Shaping a minibinder for a fungal ABM domain protein

A leucine in a loop of the target, an ABM domain-containing protein from Multifurca ochricompacta, lies where the first and second strands of a 66-residue minibinder meet its surface. All structures and binding changes described here are computed, not measured in the lab.

Target sequence: MADKTFEIAFWSASEEYYKDPSTAAAAFNYAVTRKGVSTLFHGTQAEETKLGLFVERVGCAVAWDSHQDYQKFVLNDHGEHTKLRELLAPTRGGTSVEKVHGTFTTDPYPALQAPVTEFAFVKVKSEADVEKVETALNNVVALAGDPTSPLLAAATGSLIDQPTTLLLAVGWSSIEAHKEAIKGGTALDSIHRLVTLQVYHFYLNQVKREGEGTADNRSAL

Starting binder: MRARFVSAFFDKNEDYFVFLELEDGRYVLLVNKAEDENGGIKSISNAEREDEKLYTKEEMEEYLKR

A model of the two together, with the target as the first chain:
């Protein structure tokens, strides 16, 4: 788990993708079969603004076997990267992709597989506070292990190029469950002054690499 | 109601801005101010309307050039 690099990306969804993410199945099936990709998750943003607007965005998390595998895909032969970008183009309703790369020190798959996945990017304001913030995030992970907890799962890690930006993934049964759970405060209240916290919620679906051997000639490449 | 995500960005004060496109083709600008009560939490769900203005596409594009 610590060896995997998670490419986490967000972009404006086209109307077609937002109404039915399965319309992009060919693109994501192509993506998951690239060398070095073990699985991926994609779906729609679950955010509602204070104006009651639901925001149309795509969220995608790709599990690379290593950061080097990701770099080779992007840099080595632009043919496959270019083809993936072309296949994904119908999912875009707007401008550039927001993208980060992170690692998790605990297993993120239960959170990514939850009905709602929360991503939190935790930028620590001072390097001196990183360990205190890491401790608080580990407490969130421990809280998720309690069967009475409203958190279904949690995992923590950090961004590769910004090691003082920590990463938290949390699984929730619904947006309403999250809102109810934080009414009395959060496990992160003790560190709010130490960080800038960006939070996103997505309805993600997993695309797994298919098994080999028994399928007809359409699947294994 | 749905809104299409157009752009999000930080300004020099670390305020977090979001443009959303409404179904009628007009645009709303939301902000999380760095010194707000929720200043450490940047999310679309915490962002508030910057002003009462609804932007045209041209006005939004001009804003983004700044």
């Amino acid at each position: 788990m610590a060896d995997k690099t998670f490419e986490i990306a967000f972009w404006s969804a086209s109307e077609e993708y937002y109404k039915d993410p399965s319309t992009a199945a060919a693109a994501f099936n192509y993506a998951v079969t690239r060398k070095g990709v073990s699985t991926l998750f994609h779906g729609t943003q679950a955010e509602e603004t204070k104006l009651g607007l639901f925001v149309e965005r795509v969220g995608c998390a790709v599990a690379w076997d290593s950061h080097q595998d990701y770099q080779k895909f992007v840099l080595n032969d632009h043919g496959e990267h270019t083809k993936l970008r072309e296949l994904l183009a119908p999912t875009r309703g707007g401008t550039s992709v927001e993208k980060v790369h992170g690692t998790f020190t605990t297993d993120p798959y239960p959170a990514l597989q939850a009905p709602v996945t929360e991503f939190a990017f935790v930028k620590v304001k001072s390097e001196a506070d990183v360990e205190k913030v890491e401790t608080a995030l580990n407490n969130v992970v421990a809280l998720a292990g309690d069967p009475t907890s409203p958190l279904l799962a949690a995992a923590t890690g950090s961004l590769i190029d910004q090691p003082t930006t920590l990463l938290l993934a949390v699984g929730w049964s619904s947006i309403e469950a999250h809102k109810e759970a934080i009414k009395g405060g959060t496990a992160l209240d003790s560190i709010h002054r130490l960080v800038t916290l960006q939070v996103y919620h997505f309805y993600l679906n997993q695309v797994k690499r298919e098994g080999e051997g028994t399928a007809d000639n359409r699947s294994a490449l | 109601m749905r809104a299409r995500f157009v752009s999000a960005f930080f300004d020099k004060n670390e305020d977090y801005f979001v443009f959303l496109e409404l179904e009628d083709g007009r645009y709303v600008l939301l902000v999380n101010k760095a010194e707000d009560e929720n200043g450490g939490i940047k999310s679309i769900s915490n962002a508030e309307r910057e002003d009462e203005k609804l932007y045209t596409k041209e006005e939004m594009e001009e804003y983004l050039k700044r």

That leucine is Leu53. Beside it, the binder's Met1 and Ala3 form backbone hydrogen bonds with target Phe54, and Ala3 also with Glu56. Elsewhere, a binder loop pairs with target Leu197 and Val199 through the backbones of Gly40 and Lys42. Each variant edits the binder and is compared with the incumbent, the best design so far.

Is predicted binding gained or reduced with Lys42 to Ile? Gained. Like lysine, isoleucine bonds through its backbone to target Leu197 and Val199 and rests against Gln198. Its branched side chain favors an extended backbone, which may steady this strand-like pairing. Farther off, binder Arg2 gains a salt bridge to target Glu15 but approaches the like-charged Lys19. Ile42 joins the incumbent.

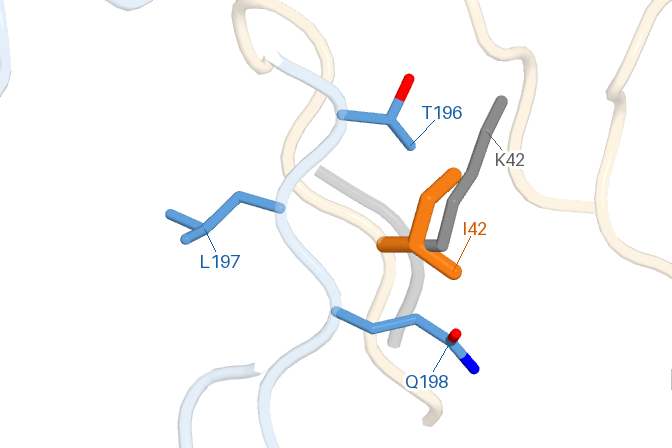
Lys42 to Ile beside target Thr196, Leu197 and Gln198, with the old side chain gray, the new one orange and target residues blue. Only one of the repeated predictions is pictured each time, with dashes for its possible hydrogen bonds; the text counts only contacts that most of the models share.

Is modelled binding worse or better with Gly40 to Tyr? Better. Glycine offers only a backbone bond to target Leu197. Tyrosine keeps it, lays its ring against His192 and Leu197, and hydrogen bonds to Asp189. The ring probably helps by covering surface that glycine leaves bare, and Tyr40 is carried forward.

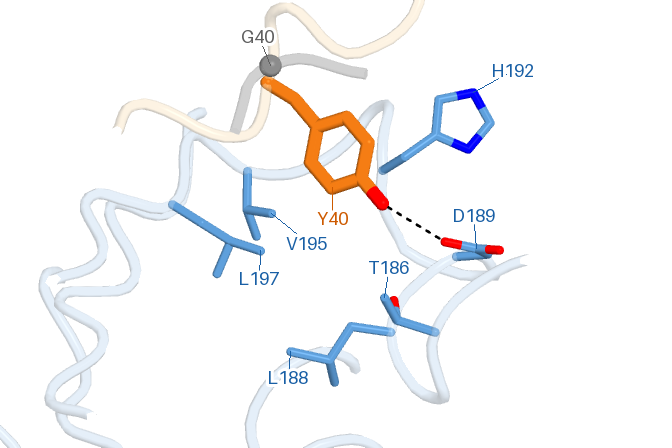
Gly40 to Tyr, with target Asp189, His192 and Leu197.

True or false: Tyr40 to Asn would boost the binder's predicted affinity. False; it goes down. Asparagine retains the backbone bond, touches target Thr196 and hydrogen bonds to the backbone of Val195, but gives up the side-chain contacts with Asp189, His192 and Leu197. A small polar group seems a poor substitute for the ring, so Tyr40 stays.

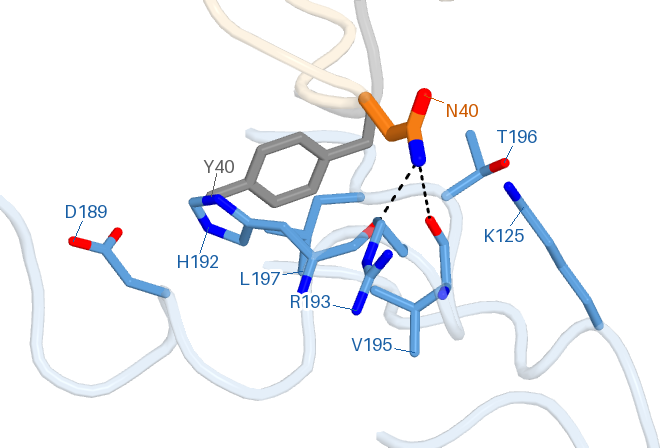
Tyr40 to Asn, with target Asp189, His192, Val195 and Thr196.

Does Phe10 to Arg bring a gain or a reduction in expected binding? A reduction. On the binder's first strand, phenylalanine lies against target Gln198, whereas arginine hydrogen bonds to it. That bond, and a new salt bridge from binder Glu14 to target Lys123, apparently fail to repay the lost ring, perhaps because water competes for both. Phe10 remains.

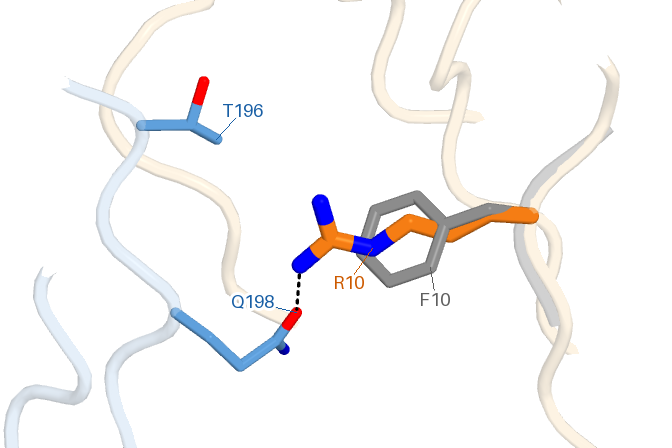
Phe10 to Arg, near target Thr196 and Gln198.

Is binding predicted to be worse or better with Tyr16 to His? Better. Either side chain, on the binder's second strand, only grazes target Gln198. Elsewhere, binder Ile44 gains contact with target Thr49, while binder Leu30 loses touch with target Leu51. These shifts do not clearly explain the gain, but His16 enters the incumbent.

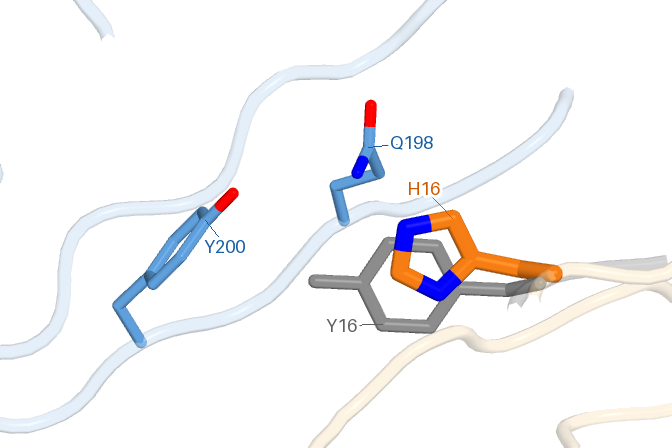
Tyr16 to His, near target Gln198 and Tyr200.

True or false: Arg2 to Ala with Asn46 to Ile would raise computed affinity. False; it falls sharply, and the binder can no longer be placed reliably on the target. In the incumbent, Arg2 forms salt bridges with target Glu15 and Glu56 and leans on Tyr18, while Asn46, in a loop, brushes target Lys50. With no trustworthy structure and two edits at once, the cause is unresolved. Neither is kept.

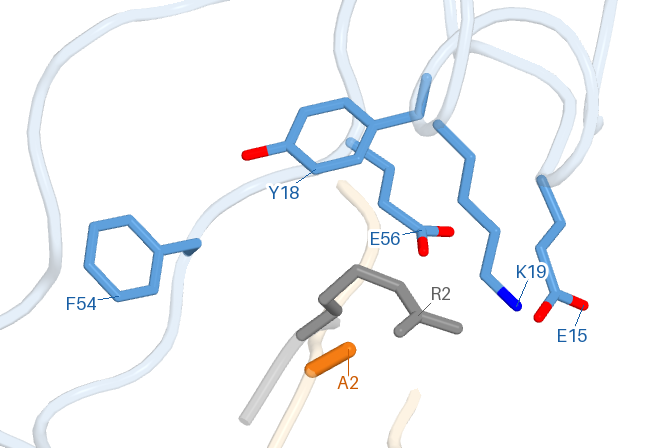
Arg2 to Ala, with the variant laid onto the earlier design's pose near target Glu15, Tyr18 and Glu56.

Is modelled binding gained or reduced with Phe5 to Tyr and Asn38 to Ser? Reduced. On the first strand, tyrosine repeats phenylalanine's backbone bond to target Ser12 and its contacts with Val55, Arg57 and Ser96. Loop position 38 has no lasting target contact in either form. The added hydroxyl may be awkward to bury, but the contacts show no cause and neither edit is tested alone. The incumbent stands.

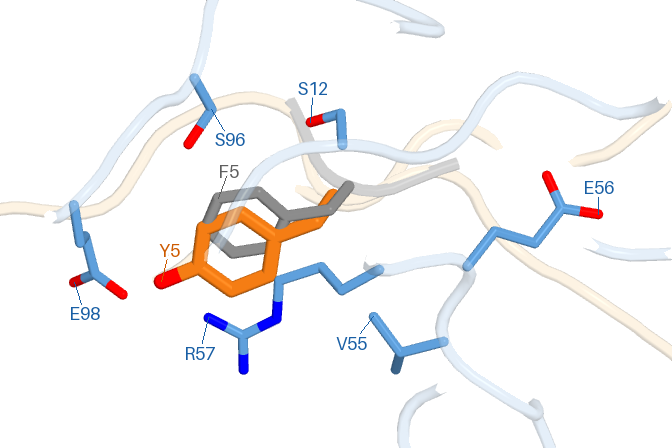
Phe5 to Tyr, among target Ser12, Val55, Arg57 and Ser96.

Is expected binding worse or better with Arg4 to Tyr and Glu37 to Asp? Much worse. From the first strand, arginine reaches the backbone of target Gly93 and hydrogen bonds to it. Tyrosine merely skims Ser12, Ala13 and Glu56, and neighboring binder Phe5 loses contact with target Val55. Loop position 37 makes no steady contact either way, so the arginine's loss is the likelier cause, though unproven. Both edits are dropped.

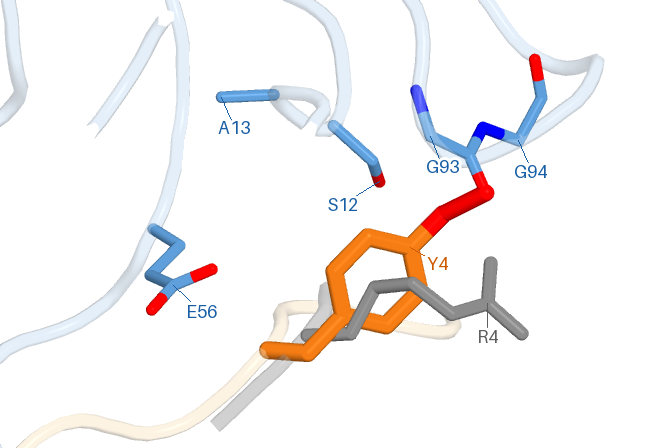
Arg4 to Tyr, with target Ser12, Ala13, Glu56 and Gly93.

True or false: Tyr40 to Gly would strengthen predicted binding. False; it weakens greatly. In the current incumbent's structure, tyrosine's only steady contact is the backbone bond to target Leu197, which glycine also makes, so the contacts do not explain the drop. The ring's earlier contacts may still matter, or glycine may leave the loop too flexible. Tyr40 is retained.

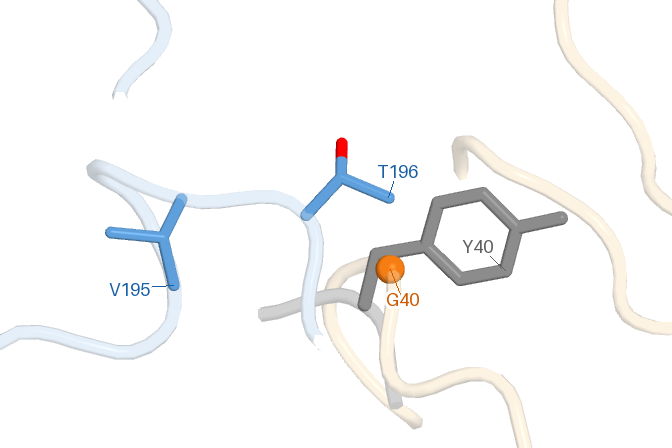
Tyr40 to Gly, near target Val195 and Thr196.

Is computed binding gained or reduced with Tyr40 to Trp and Ser45 to Glu? Gained. Tryptophan keeps the backbone bond and spreads across target Leu188, Asp189, His192, Val195 and Leu197, a largely nonpolar patch suited to a broad ring. Further along the loop, serine only brushes target Glu47, Glu48 and Lys50, whereas glutamate rests against Glu47 and hydrogen bonds to His178. Either edit or both could be responsible, and the two pass into the incumbent together.

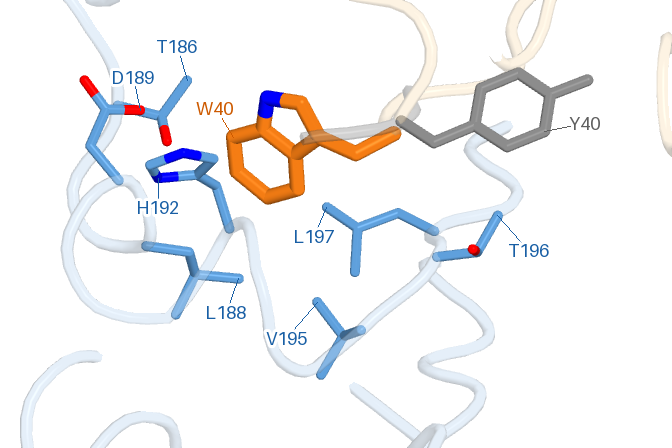
Tyr40 to Trp, with target Leu188, Asp189, His192, Val195 and Leu197.

Does Phe5 to Leu make predicted binding worse or better? Worse. Leucine preserves the backbone bond to target Ser12 and the contact with Arg57, but no longer fits against Ser12, Val55 or Ser96. Binder Phe10 also slips from target Gln198. The smaller side chain probably underfills the space, and Phe5 stays.

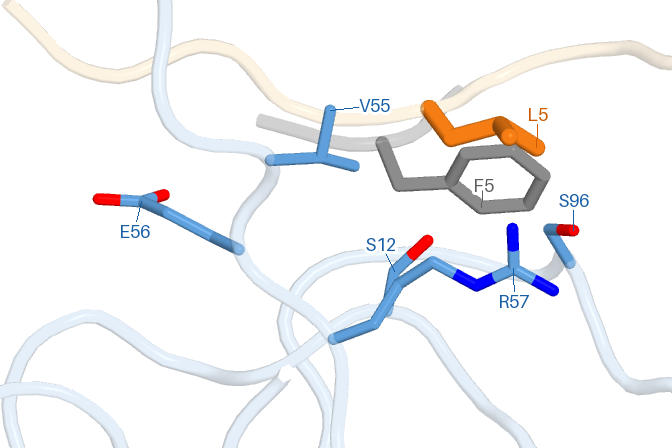
Phe5 to Leu, among target Ser12, Val55, Arg57 and Ser96.

True or false: Ile42 to Leu would boost modelled affinity. False; it drops steeply. Both isomers touch target Thr196 and Gln198 and bond to the backbones of Leu197 and Val199. Yet with leucine, binder Phe5 loses its side-chain contact with target Ser12, and binder Phe10 its contact with Gln198. Moving the branch away from the backbone may disturb how the binder sits. Ile42 remains.

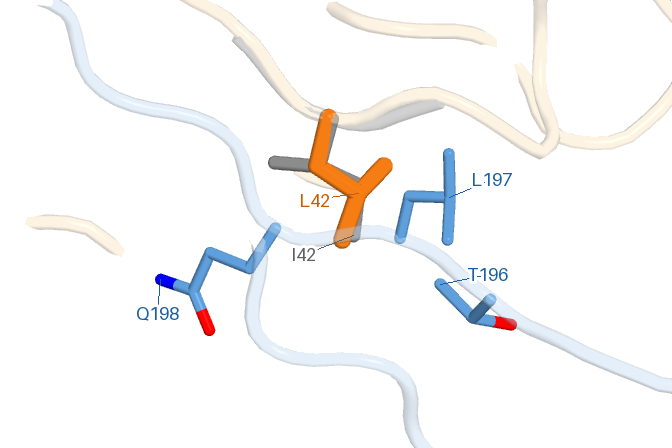
Ile42 to Leu, beside target Thr196, Leu197 and Gln198.

Is expected binding gained or reduced with Arg2 to Ile? Neither; it is about the same. Isoleucine gives up the salt bridges to target Glu15 and Glu56, escapes the like charge of Lys19, and still lies against Tyr18 and Glu56. The salt bridges appear to add little overall. The incumbent keeps Arg2.

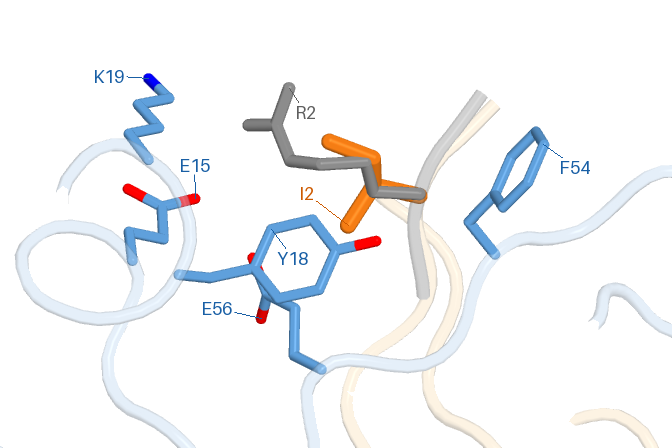
Arg2 to Ile, near target Glu15, Tyr18, Lys19 and Glu56.

Is computed binding worse or better with Arg2 to Glu? Neither; it is essentially unchanged. Glutamate loses both salt bridges and puts a negative charge near target Glu56, yet still touches that residue and Tyr18. Charge thus seems to matter little here. The earlier collapse with Ala2 and Ile46 may instead reflect alanine's small size or the edit at 46. Arg2 stays.

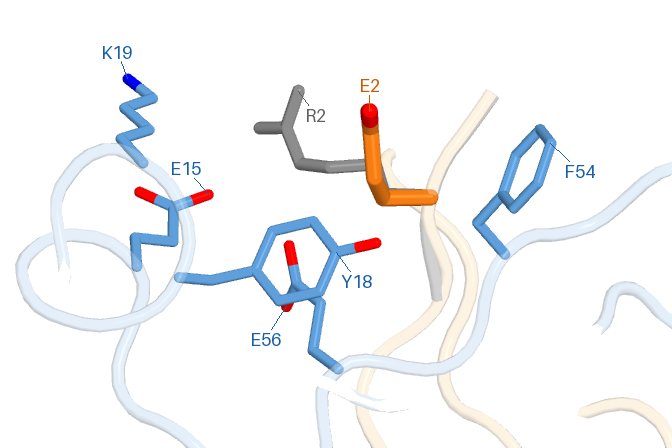
Arg2 to Glu, near target Glu15, Tyr18, Lys19 and Glu56.

True or false: Met1 to Arg with Trp40 to Ser would increase predicted affinity. False; it declines greatly. At the binder's tip, arginine preserves methionine's contacts with target Leu53 and Phe54 and adds a hydrogen bond to the backbone of Leu51. Serine keeps only the backbone bond to target Leu197, uncovering the patch around His192. That loss fits the other small residues tried at 40, although Arg1 may contribute. Neither edit is adopted.

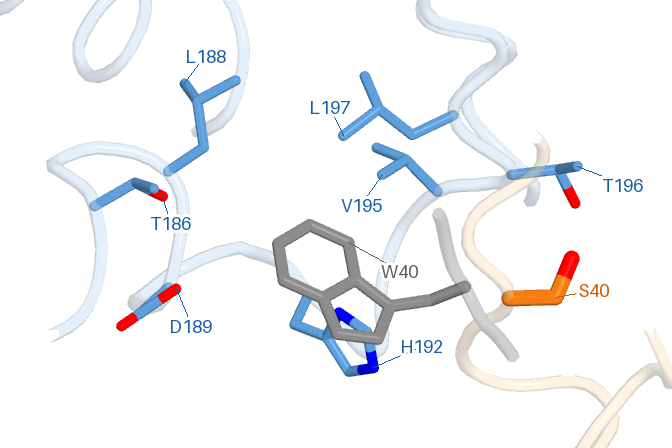
Trp40 to Ser, with target Leu188, Asp189, His192, Val195 and Leu197.

Is modelled binding gained or reduced with Ile42 to Phe? Greatly reduced. Phenylalanine makes the same backbone bonds and touches the same target Thr196 and Gln198, while binder Phe5 again loses side-chain contact with target Ser12. The local contacts give no explanation, but lysine, leucine and phenylalanine all lack isoleucine's branch next to the backbone, suggesting that shape matters more than greasiness. Ile42 is kept.

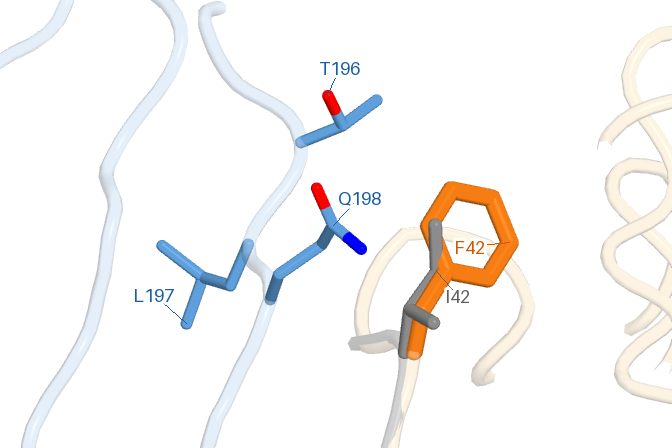
Ile42 to Phe, beside target Thr196, Leu197 and Gln198.

Is predicted binding worse or better with Ala3 to Leu and Glu45 to Asp? Far worse. Leucine keeps alanine's contacts and also reaches target Thr49, but binder Met1 loses its backbone bond to target Phe54, and binder Leu22 parts from target Leu53, which suggests crowding. The shorter aspartate still touches target Glu47 but loses the bond to His178. Either edit could be costly, and the incumbent is unchanged.

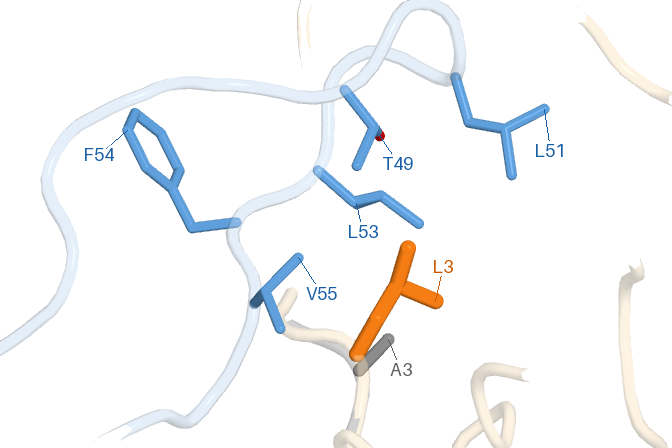
Ala3 to Leu, with target Thr49, Leu53 and Phe54.

The best design overall carries Tyr16 to His, Gly40 to Trp, Lys42 to Ile and Ser45 to Glu. It is predicted to bind far better than the starting binder, with a confidently modelled interface.

Final binder: MRARFVSAFFDKNEDHFVFLELEDGRYVLLVNKAEDENGWIISIENAEREDEKLYTKEEMEEYLKR

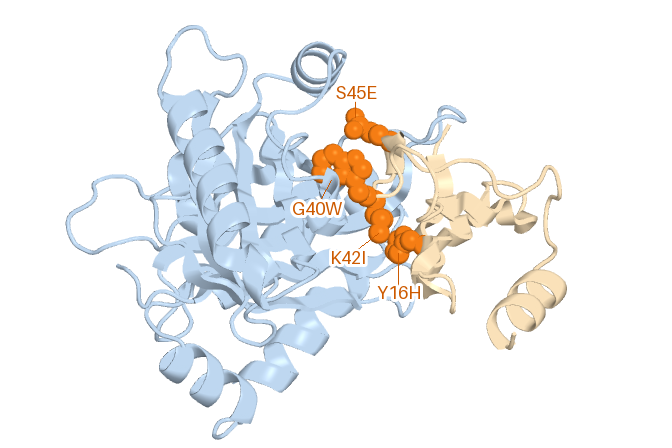
The final complex, with the target pale blue, the binder pale orange and side chains that differ from the start as orange spheres.

For this target, the predictions favor backbone pairing in two places: binder positions 1 and 3 along target Phe54 to Glu56, and binder positions 40 and 42 along target Leu197 to Val199. Position 40 does best with a large aromatic side chain facing target His192, and position 42 with isoleucine. Phenylalanine suits both position 5, against target Val55 and Arg57, and position 10, against target Gln198. Histidine is preferred to tyrosine at 16, for unclear reasons.

The support for a small residue at binder position 3, arginine at 4 reaching target Gly93, and glutamate at 45 reaching target His178 comes only from paired edits. Position 2 accepts positive, negative or nonpolar side chains that still meet target Tyr18. The predictions argue against small residues at 40, against lysine, leucine or phenylalanine at 42, against leucine at 5, and against trading the rings at 10 or 40 for polar side chains, even ones that bring a new hydrogen bond.